Student: This site on the 19 kDa polypeptide of DNA-directed RNA polymerase II mixes greasy side chains, charges and polar strand backbone. How can a minibinder satisfy them together?

The target sequence is MFYVKDFTHIIHLNACYLGPNIQSLLKDYLYKTIEGSCTSSGYIISVLDIEDVSEGKISLNGLTSFNIKYKALVLRPFKDEIIEATVVEMNKMGLFASVGPLTVFISNHQMPADTYILKESVVRLKIIGTKIDSFKIYAVGTLNDEYLGIIS

The starting binder is MMEKLVKILKEAGYGADAERLQFNAENPEEAYLPNGEPLAEYSMEELVIVLEKLVRFVEYWKRKR

Computed backbone of the complex, before any changes:
Amino acid sequence: MFYVKDFTHIIHLNACYLGPNIQSLLKDYLYKTIEGSCTSSGYIISVLDIEDVSEGKISLNGLTSFNIKYKALVLRPFKDEIIEATVVEMNKMGLFASVGPLTVFISNHQMPADTYILKESVVRLKIIGTKIDSFKIYAVGTLNDEYLGIIS
Amino acid sequence: MMEKLVKILKEAGYGADAERLQFNAENPEEAYLPNGEPLAEYSMEELVIVLEKLVRFVEYWKRKR
Repeated sequence: MFYVKDFTHIIHLNACYLGPNIQSLLKDYLYKTIEGSCTSSGYIISVLDIEDVSEGKISLNGLTSFNIKYKALVLRPFKDEIIEATVVEMNKMGLFASVGPLTVFISNHQMPADTYILKESVVRLKIIGTKIDSFKIYAVGTLNDEYLGIIS
Repeated sequence: MMEKLVKILKEAGYGADAERLQFNAENPEEAYLPNGEPLAEYSMEELVIVLEKLVRFVEYWKRKR
């Protein structure tokens, strides 16, 4: 679930931001824009290292482009991972459990018969499907296996 | 340091990652990630930085709950 990955990101700045402190400004912009965002590789927990910052290149409409290479810690759920999450919502279709930025839906079909689970319960679940969009990490989970279910 | 990271991950609900991290530290030649990226390639100095970031991440999400 936790991974260190290399990324490249292009920053476009208006010329009014170009000055002697451009390196510090690009670094702060990168942290502000990227940390806590979702990518195809997962949720960006933290930028660990800024490995390279290109020279500025003037583009259309007077914007200056910078290519930044960085290393970051990411969270990405995979199928068959076992996690412990807290039930935050319930409806007639199932329950939603969360751990950090991850929300897992467990349908009624993915629970043993006569299962009784309350909001704020902690459940051990297995991930059976994942989806990452530009805003959130989603997963679908099951309690229908050995050693899964309510743990507190 | 590794023991602290493993403990924090287990307590926050990331037990599978804690087990994988411990296995990778104990078996560096056999270390792997689900996507094939090896954690064991990082130096002790790099792992200390990762630990700090993970601790802050876990603490942040505990408070949001």

Tutor: Each candidate is compared with the baseline, the best design so far. Structures and binding outcomes alike are computed, not measured. Replacements are always in the binder, and the residues they touch are the target's.

Student: What does M2L/L39D do, in the first helix and a loop?

Tutor: The start has no reliable pose, so the old contacts are unknown. The candidate ranks far higher and becomes the baseline. Neither new residue touches the target steadily, so contacts don't explain the gain.

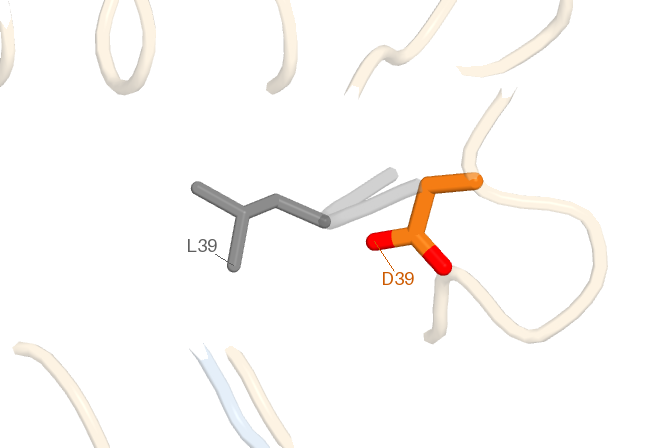
L39D, with the old binder overlaid on the new pose and no target residue near; close-ups show old side chains gray, new ones orange and target residues blue. Each close-up shows one of several predicted models, with close polar atoms joined by dashes; the text follows the consensus of the predictions, so the two can differ.

Student: And G13M/Y14P? Loop residue Gly13 makes a backbone hydrogen bond with target Glu84, and Tyr14, in the second helix, rests against Met1, Phe2 and Val99.

Tutor: Predicted affinity falls sharply, and no trustworthy pose emerges. Methionine may restrict a turn that glycine permits, while proline removes the ring and constrains the backbone.

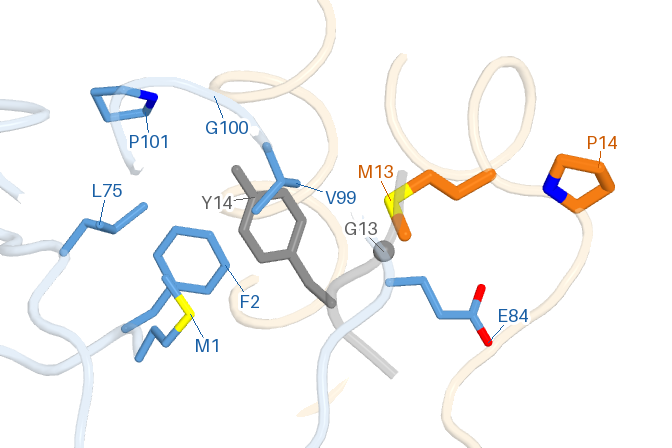
G13M/Y14P overlaid on the earlier pose, near target Met1, Phe2, Glu84 and Val99.

Student: What about R20W/L54R? Arg20, in the second helix, hydrogen-bonds to target Phe2's backbone; Leu54, in the third, touches Phe2 and Leu73.

Tutor: It is strongly disfavored by the calculation and has no dependable placement. Tryptophan probably cannot reproduce arginine's bond, and Arg54 would push charge into a greasy patch.

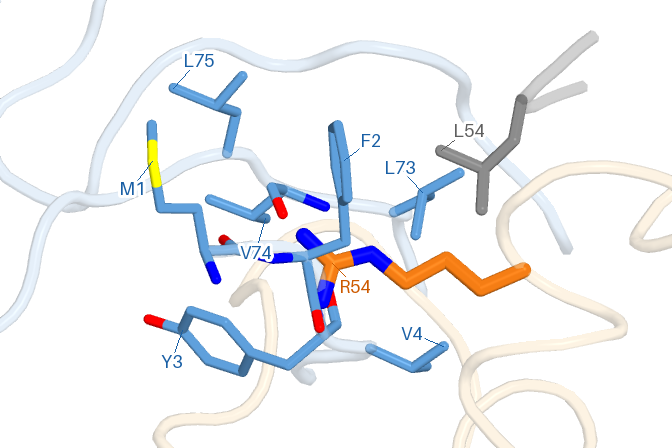
L54R overlaid on the earlier pose, near target Phe2 and Leu73.

Student: And D17W/F57A?

Tutor: Asp17, in the second helix, hydrogen-bonds to the backbone of target Met1 and Phe2, near the like charge of Glu81. Phe57, in the third, lies against Phe2, Tyr43, Ile45, Leu75 and Pro101. The candidate is far inferior by the score, its pose uncertain. Removing the repulsion apparently cannot pay for losing a hydrogen-bond acceptor and a well-packed ring.

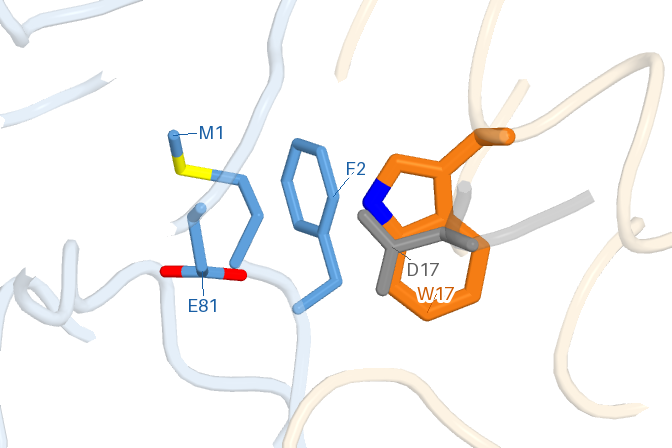
D17W beside target Met1, Phe2 and Glu81.

Student: How does Y14T/F57E fare, replacing both rings that flank target Phe2?

Tutor: It ranks far lower and fails to dock convincingly. Threonine likely covers too little surface, and burying glutamate's charge would be costly.

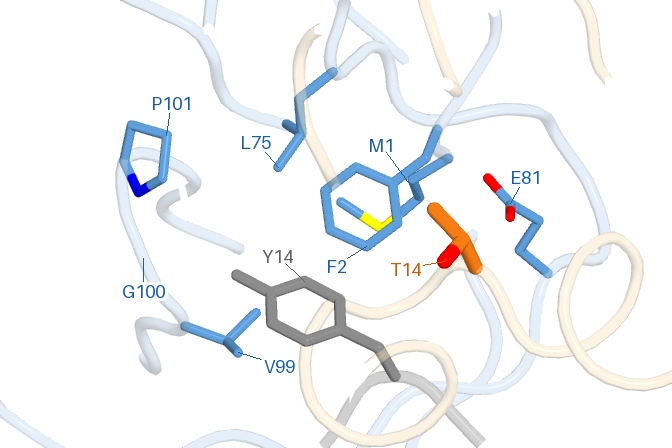
Y14T overlaid on the earlier pose, near target Met1, Phe2 and Val99.

Student: What of E41K/E46P? Loop residue Glu41 sits near the target's acidic Asp6, and Glu46, in the third helix, grazes Val4 and Lys71.

Tutor: Predicted affinity drops steeply. Neither new residue keeps a steady contact, so the charge reversal yields no lasting salt bridge. Proline may disturb the helix, though its share is unknown.

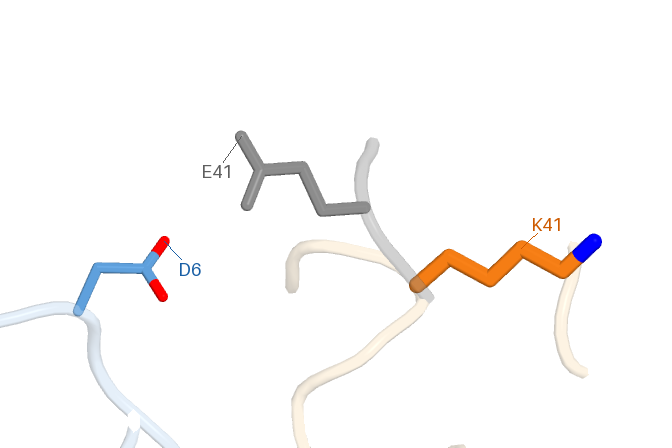
E41K beside target Asp6.

Student: And L54D/W61L? Leu54 meets target Phe2 and Leu73, while Trp61, further along its helix, covers Gly100 and Pro101.

Tutor: The calculation heavily disfavors it. The pose moves: Asp54 loses contact, Leu61 reaches Phe2 instead, and binder Lys53 leaves Ser46. New contacts with target Tyr3, Leu48 and Lys79 apparently don't compensate for the lost hydrophobic packing.

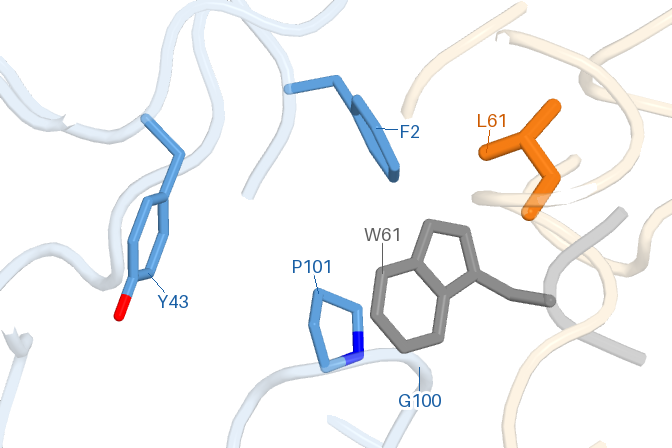
W61L with target Phe2, Tyr43, Gly100 and Pro101.

Student: What about Y14F/K53N? Tyr14 lies on target Met1, Phe2 and Val99; Lys53, in the third helix, touches Ser46.

Tutor: It is much inferior by the score. Yet Phe14 keeps those partners, Asn53 hydrogen-bonds to Ser46 and reaches Leu48, and binder Trp61 bonds to Gly100's backbone. The contacts don't account for this loss.

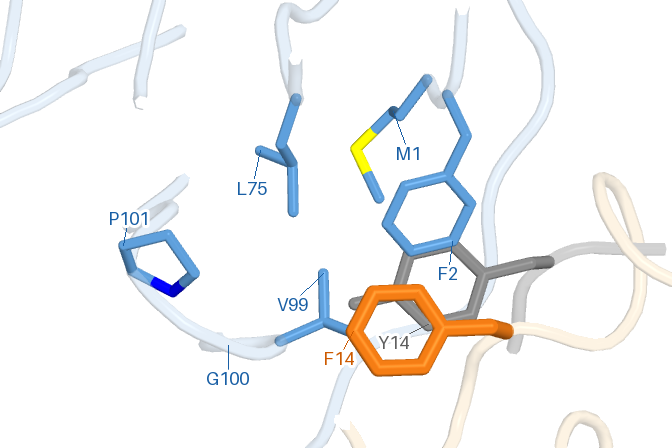
Y14F among target Met1, Phe2, Leu75 and Val99.

Student: And P34Y/E46S? Loop residue Pro34 leans on target Tyr3 and Phe78, while Glu46 only brushes Val4 and Lys71.

Tutor: This ranks much lower. Ser46 of the binder touches Val4, and Tyr34 lies against Asp80 and Glu81. Giving up aromatic partners and proline's rigidity may be the cost.

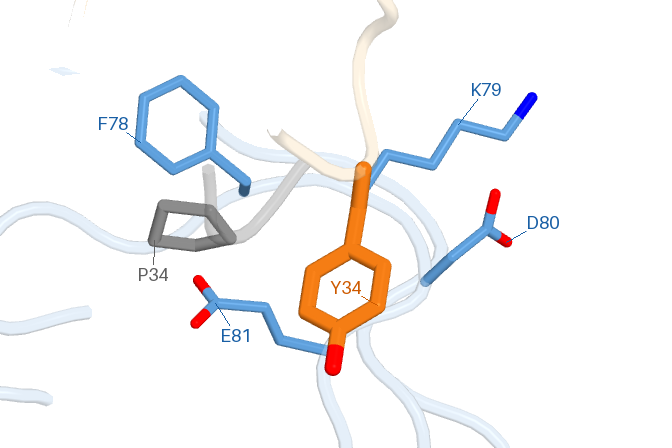
P34Y near target Phe78, Asp80 and Glu81, with the old binder overlaid on the new pose.

Student: What does D17N/R20Q do? Both old residues bond to the backbone at the start of the target chain.

Tutor: Predicted affinity falls greatly, with no credible pose. Amides can hydrogen-bond too, so the original charges or arginine's reach may matter.

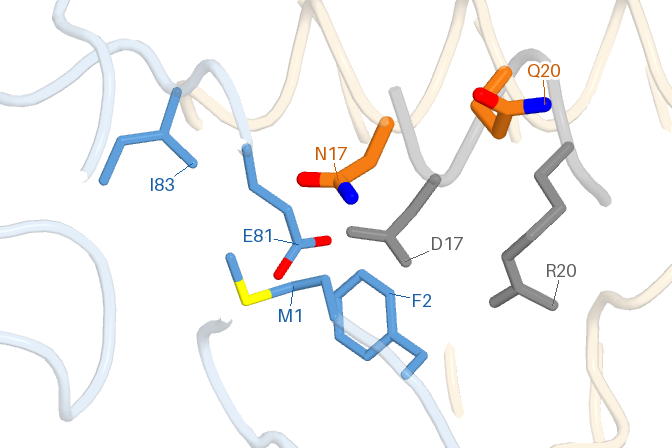
D17N/R20Q near target Met1, Phe2, Glu81 and Ile83.

Student: And K10R/R20Y? Lys10, in the first helix, skims target Glu84, and Arg20 holds Phe2's backbone.

Tutor: It is far inferior by the score and finds no reliable position. K10R preserves charge at a marginal contact, so losing Arg20's bond seems the likelier cause.

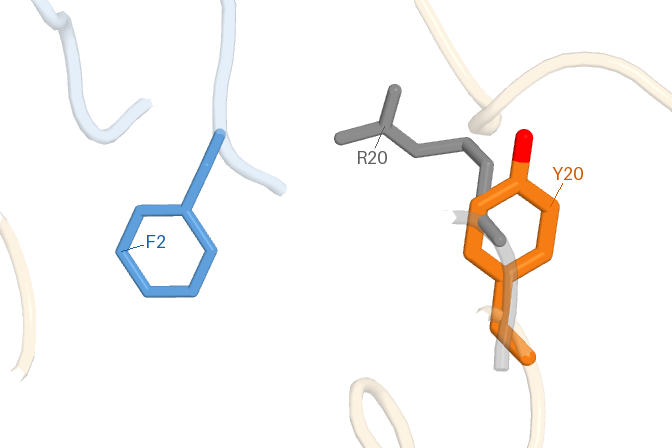
R20Y beside target Phe2.

Student: What of D17S/W61F, at the aspartate bonded to target Met1 and Phe2 and the tryptophan over Gly100 and Pro101?

Tutor: It ranks plainly lower. Phe61 keeps its partners, but Ser17 hardly reaches Met1 and Phe2. The pose shifts, taking binder Tyr14 off Met1, while Ala40 gains a backbone bond to Val4. Serine may be too short to replace aspartate's bonds.

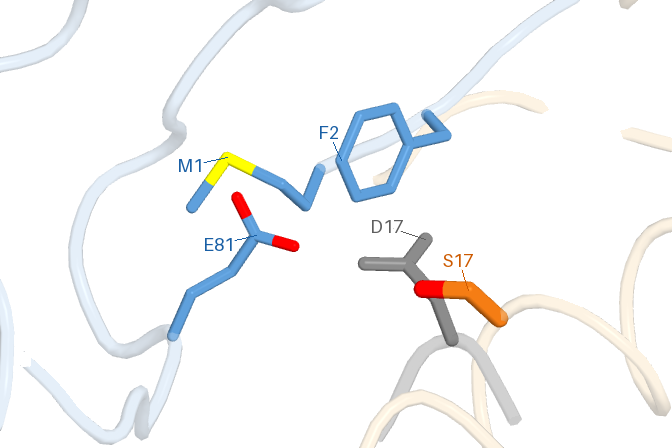
D17S with target Met1, Phe2 and Glu81.

Student: And R20Q/F57L, at the arginine on target Phe2's backbone and the ring among Phe2, Ile45 and Leu75?

Tutor: The calculation strongly disfavors it, leaving the pose unresolved. Glutamine is shorter than arginine, and leucine may underfill the ring's space; either could be responsible.

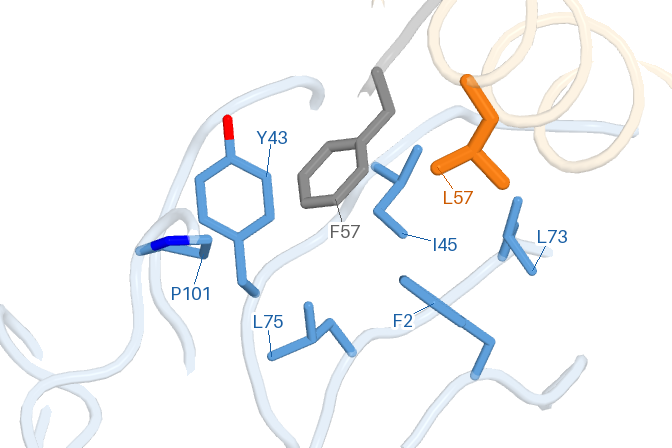
F57L overlaid on the earlier pose, near target Phe2, Ile45 and Leu75.

Student: What about P38K/R56M? Neither Pro38, in the loop, nor Arg56, in the third helix, touches the target steadily.

Tutor: Predicted affinity rises plainly, and this becomes the baseline. The new residues make no steady contact either, but binder Glu41 gains a backbone hydrogen bond to target Lys71, and Tyr42 meets Val4, although Glu46 nears the like charge of Asp49. The loop may settle better, an indirect effect attributable to neither replacement alone.

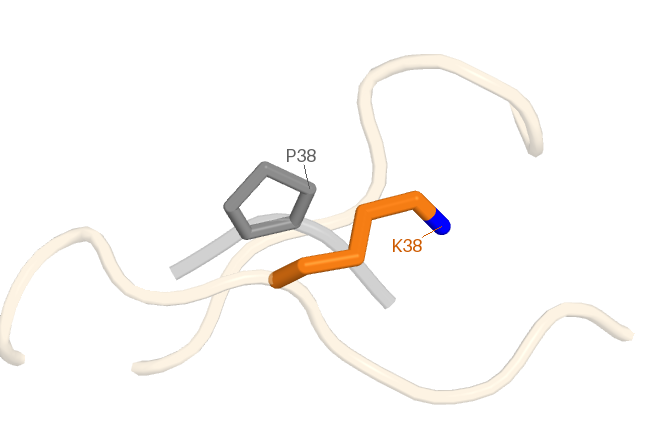
P38K, with the old binder overlaid on the new pose and no target residue near.

Student: And Y42L/L54F? Tyr42 now rests on target Val4, and Leu54 on Phe2 and Leu73.

Tutor: It ranks far below the new baseline, without a believable pose. Both replacements are hydrophobic, so shape probably matters: phenylalanine may crowd the patch, or leucine may support the loop poorly.

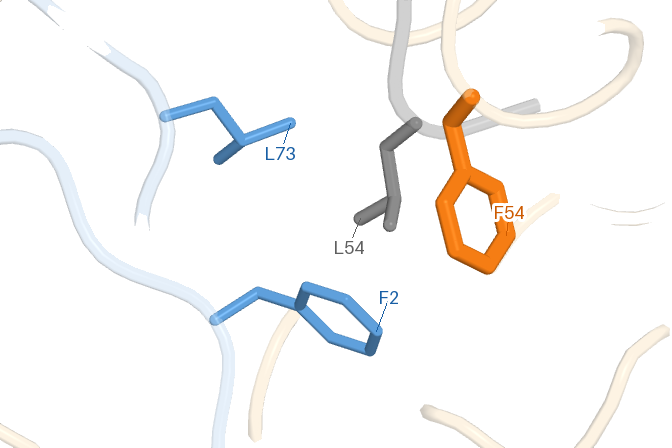
L54F beside target Phe2 and Leu73.

Student: How about Y14F/D39L? Tyr14 sits on target Met1, Phe2 and Val99, and Asp39 now touches Tyr3.

Tutor: Predicted affinity falls a long way. The pose shifts, Phe14 adds Leu75, and binder Glu46 forms a salt bridge with Lys71. However, Leu39 loses contact, Leu33 leaves Phe78, and Glu41 loses its backbone bond. Asp39 may organize the loop, but both Y14F candidates rank far lower, so the missing hydroxyl is also a suspect.

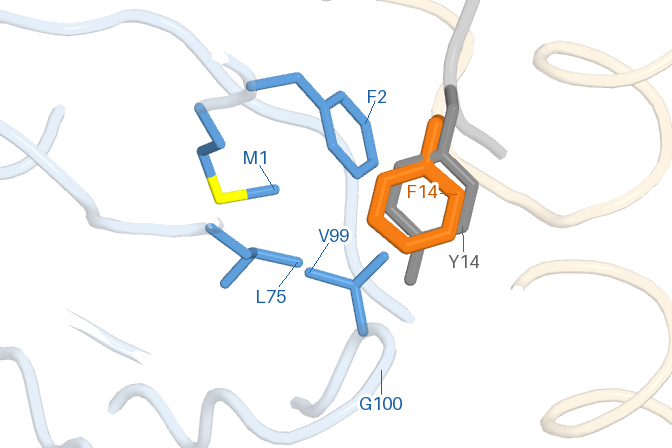
Y14F near target Met1, Phe2, Leu75 and Val99, with the old binder overlaid on the new pose.

Student: And Y14L/Q22E? Tyr14 has those same partners, while Gln22, in the same helix, has no steady one.

Tutor: It is markedly inferior by the score. Leu14 keeps only Phe2, and Glu22 stays out of contact. Reduced coverage of Met1 and Val99 is a plausible reason.

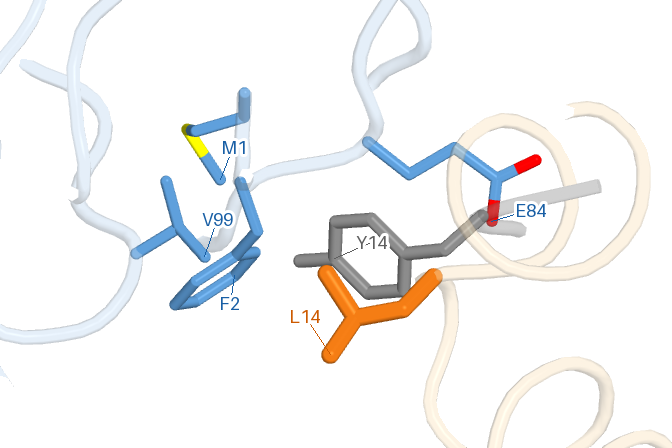
Y14L with target Met1, Phe2, Glu84 and Val99.

Student: Which design is best overall?

Tutor: The one carrying M2L/L39D and P38K/R56M. It ranks far above the start, with a confidently predicted interface.

Its sequence is MLEKLVKILKEAGYGADAERLQFNAENPEEAYLPNGEKDAEYSMEELVIVLEKLVMFVEYWKRKR

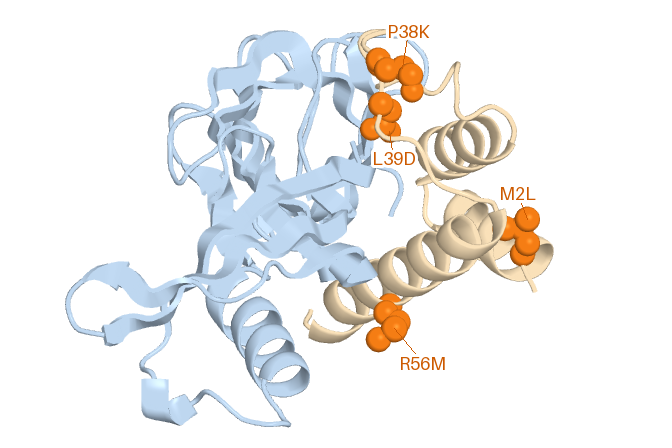
The final complex, with the target pale blue, the binder pale orange and side chains differing from the start as orange spheres.

Student: So what does this target want?

Tutor: The predictions favor enclosing target Phe2 with binder Tyr14, Leu54 and Phe57: tyrosine toward Met1 and Val99, a branched aliphatic side chain toward Leu73, and an aromatic ring toward Ile45 and Leu75. Trp61 adds a broad ring over Gly100 and Pro101. Charged Asp17 and Arg20 supply hydrogen bonds to the backbone at the start of the target chain. In the binder's loop, Leu33 and Pro34 cover target Phe78, Asp39 touches Tyr3, and Tyr42 meets Val4.

Because replacements come in pairs, these preferences are inferences. The predictions argue against putting charge in the greasy patch, shrinking its rings, adding proline to helices, or replacing the backbone-binding residues, even to relieve a nearby like charge. The computed gains come from positions with little direct contact, with the central residues left intact.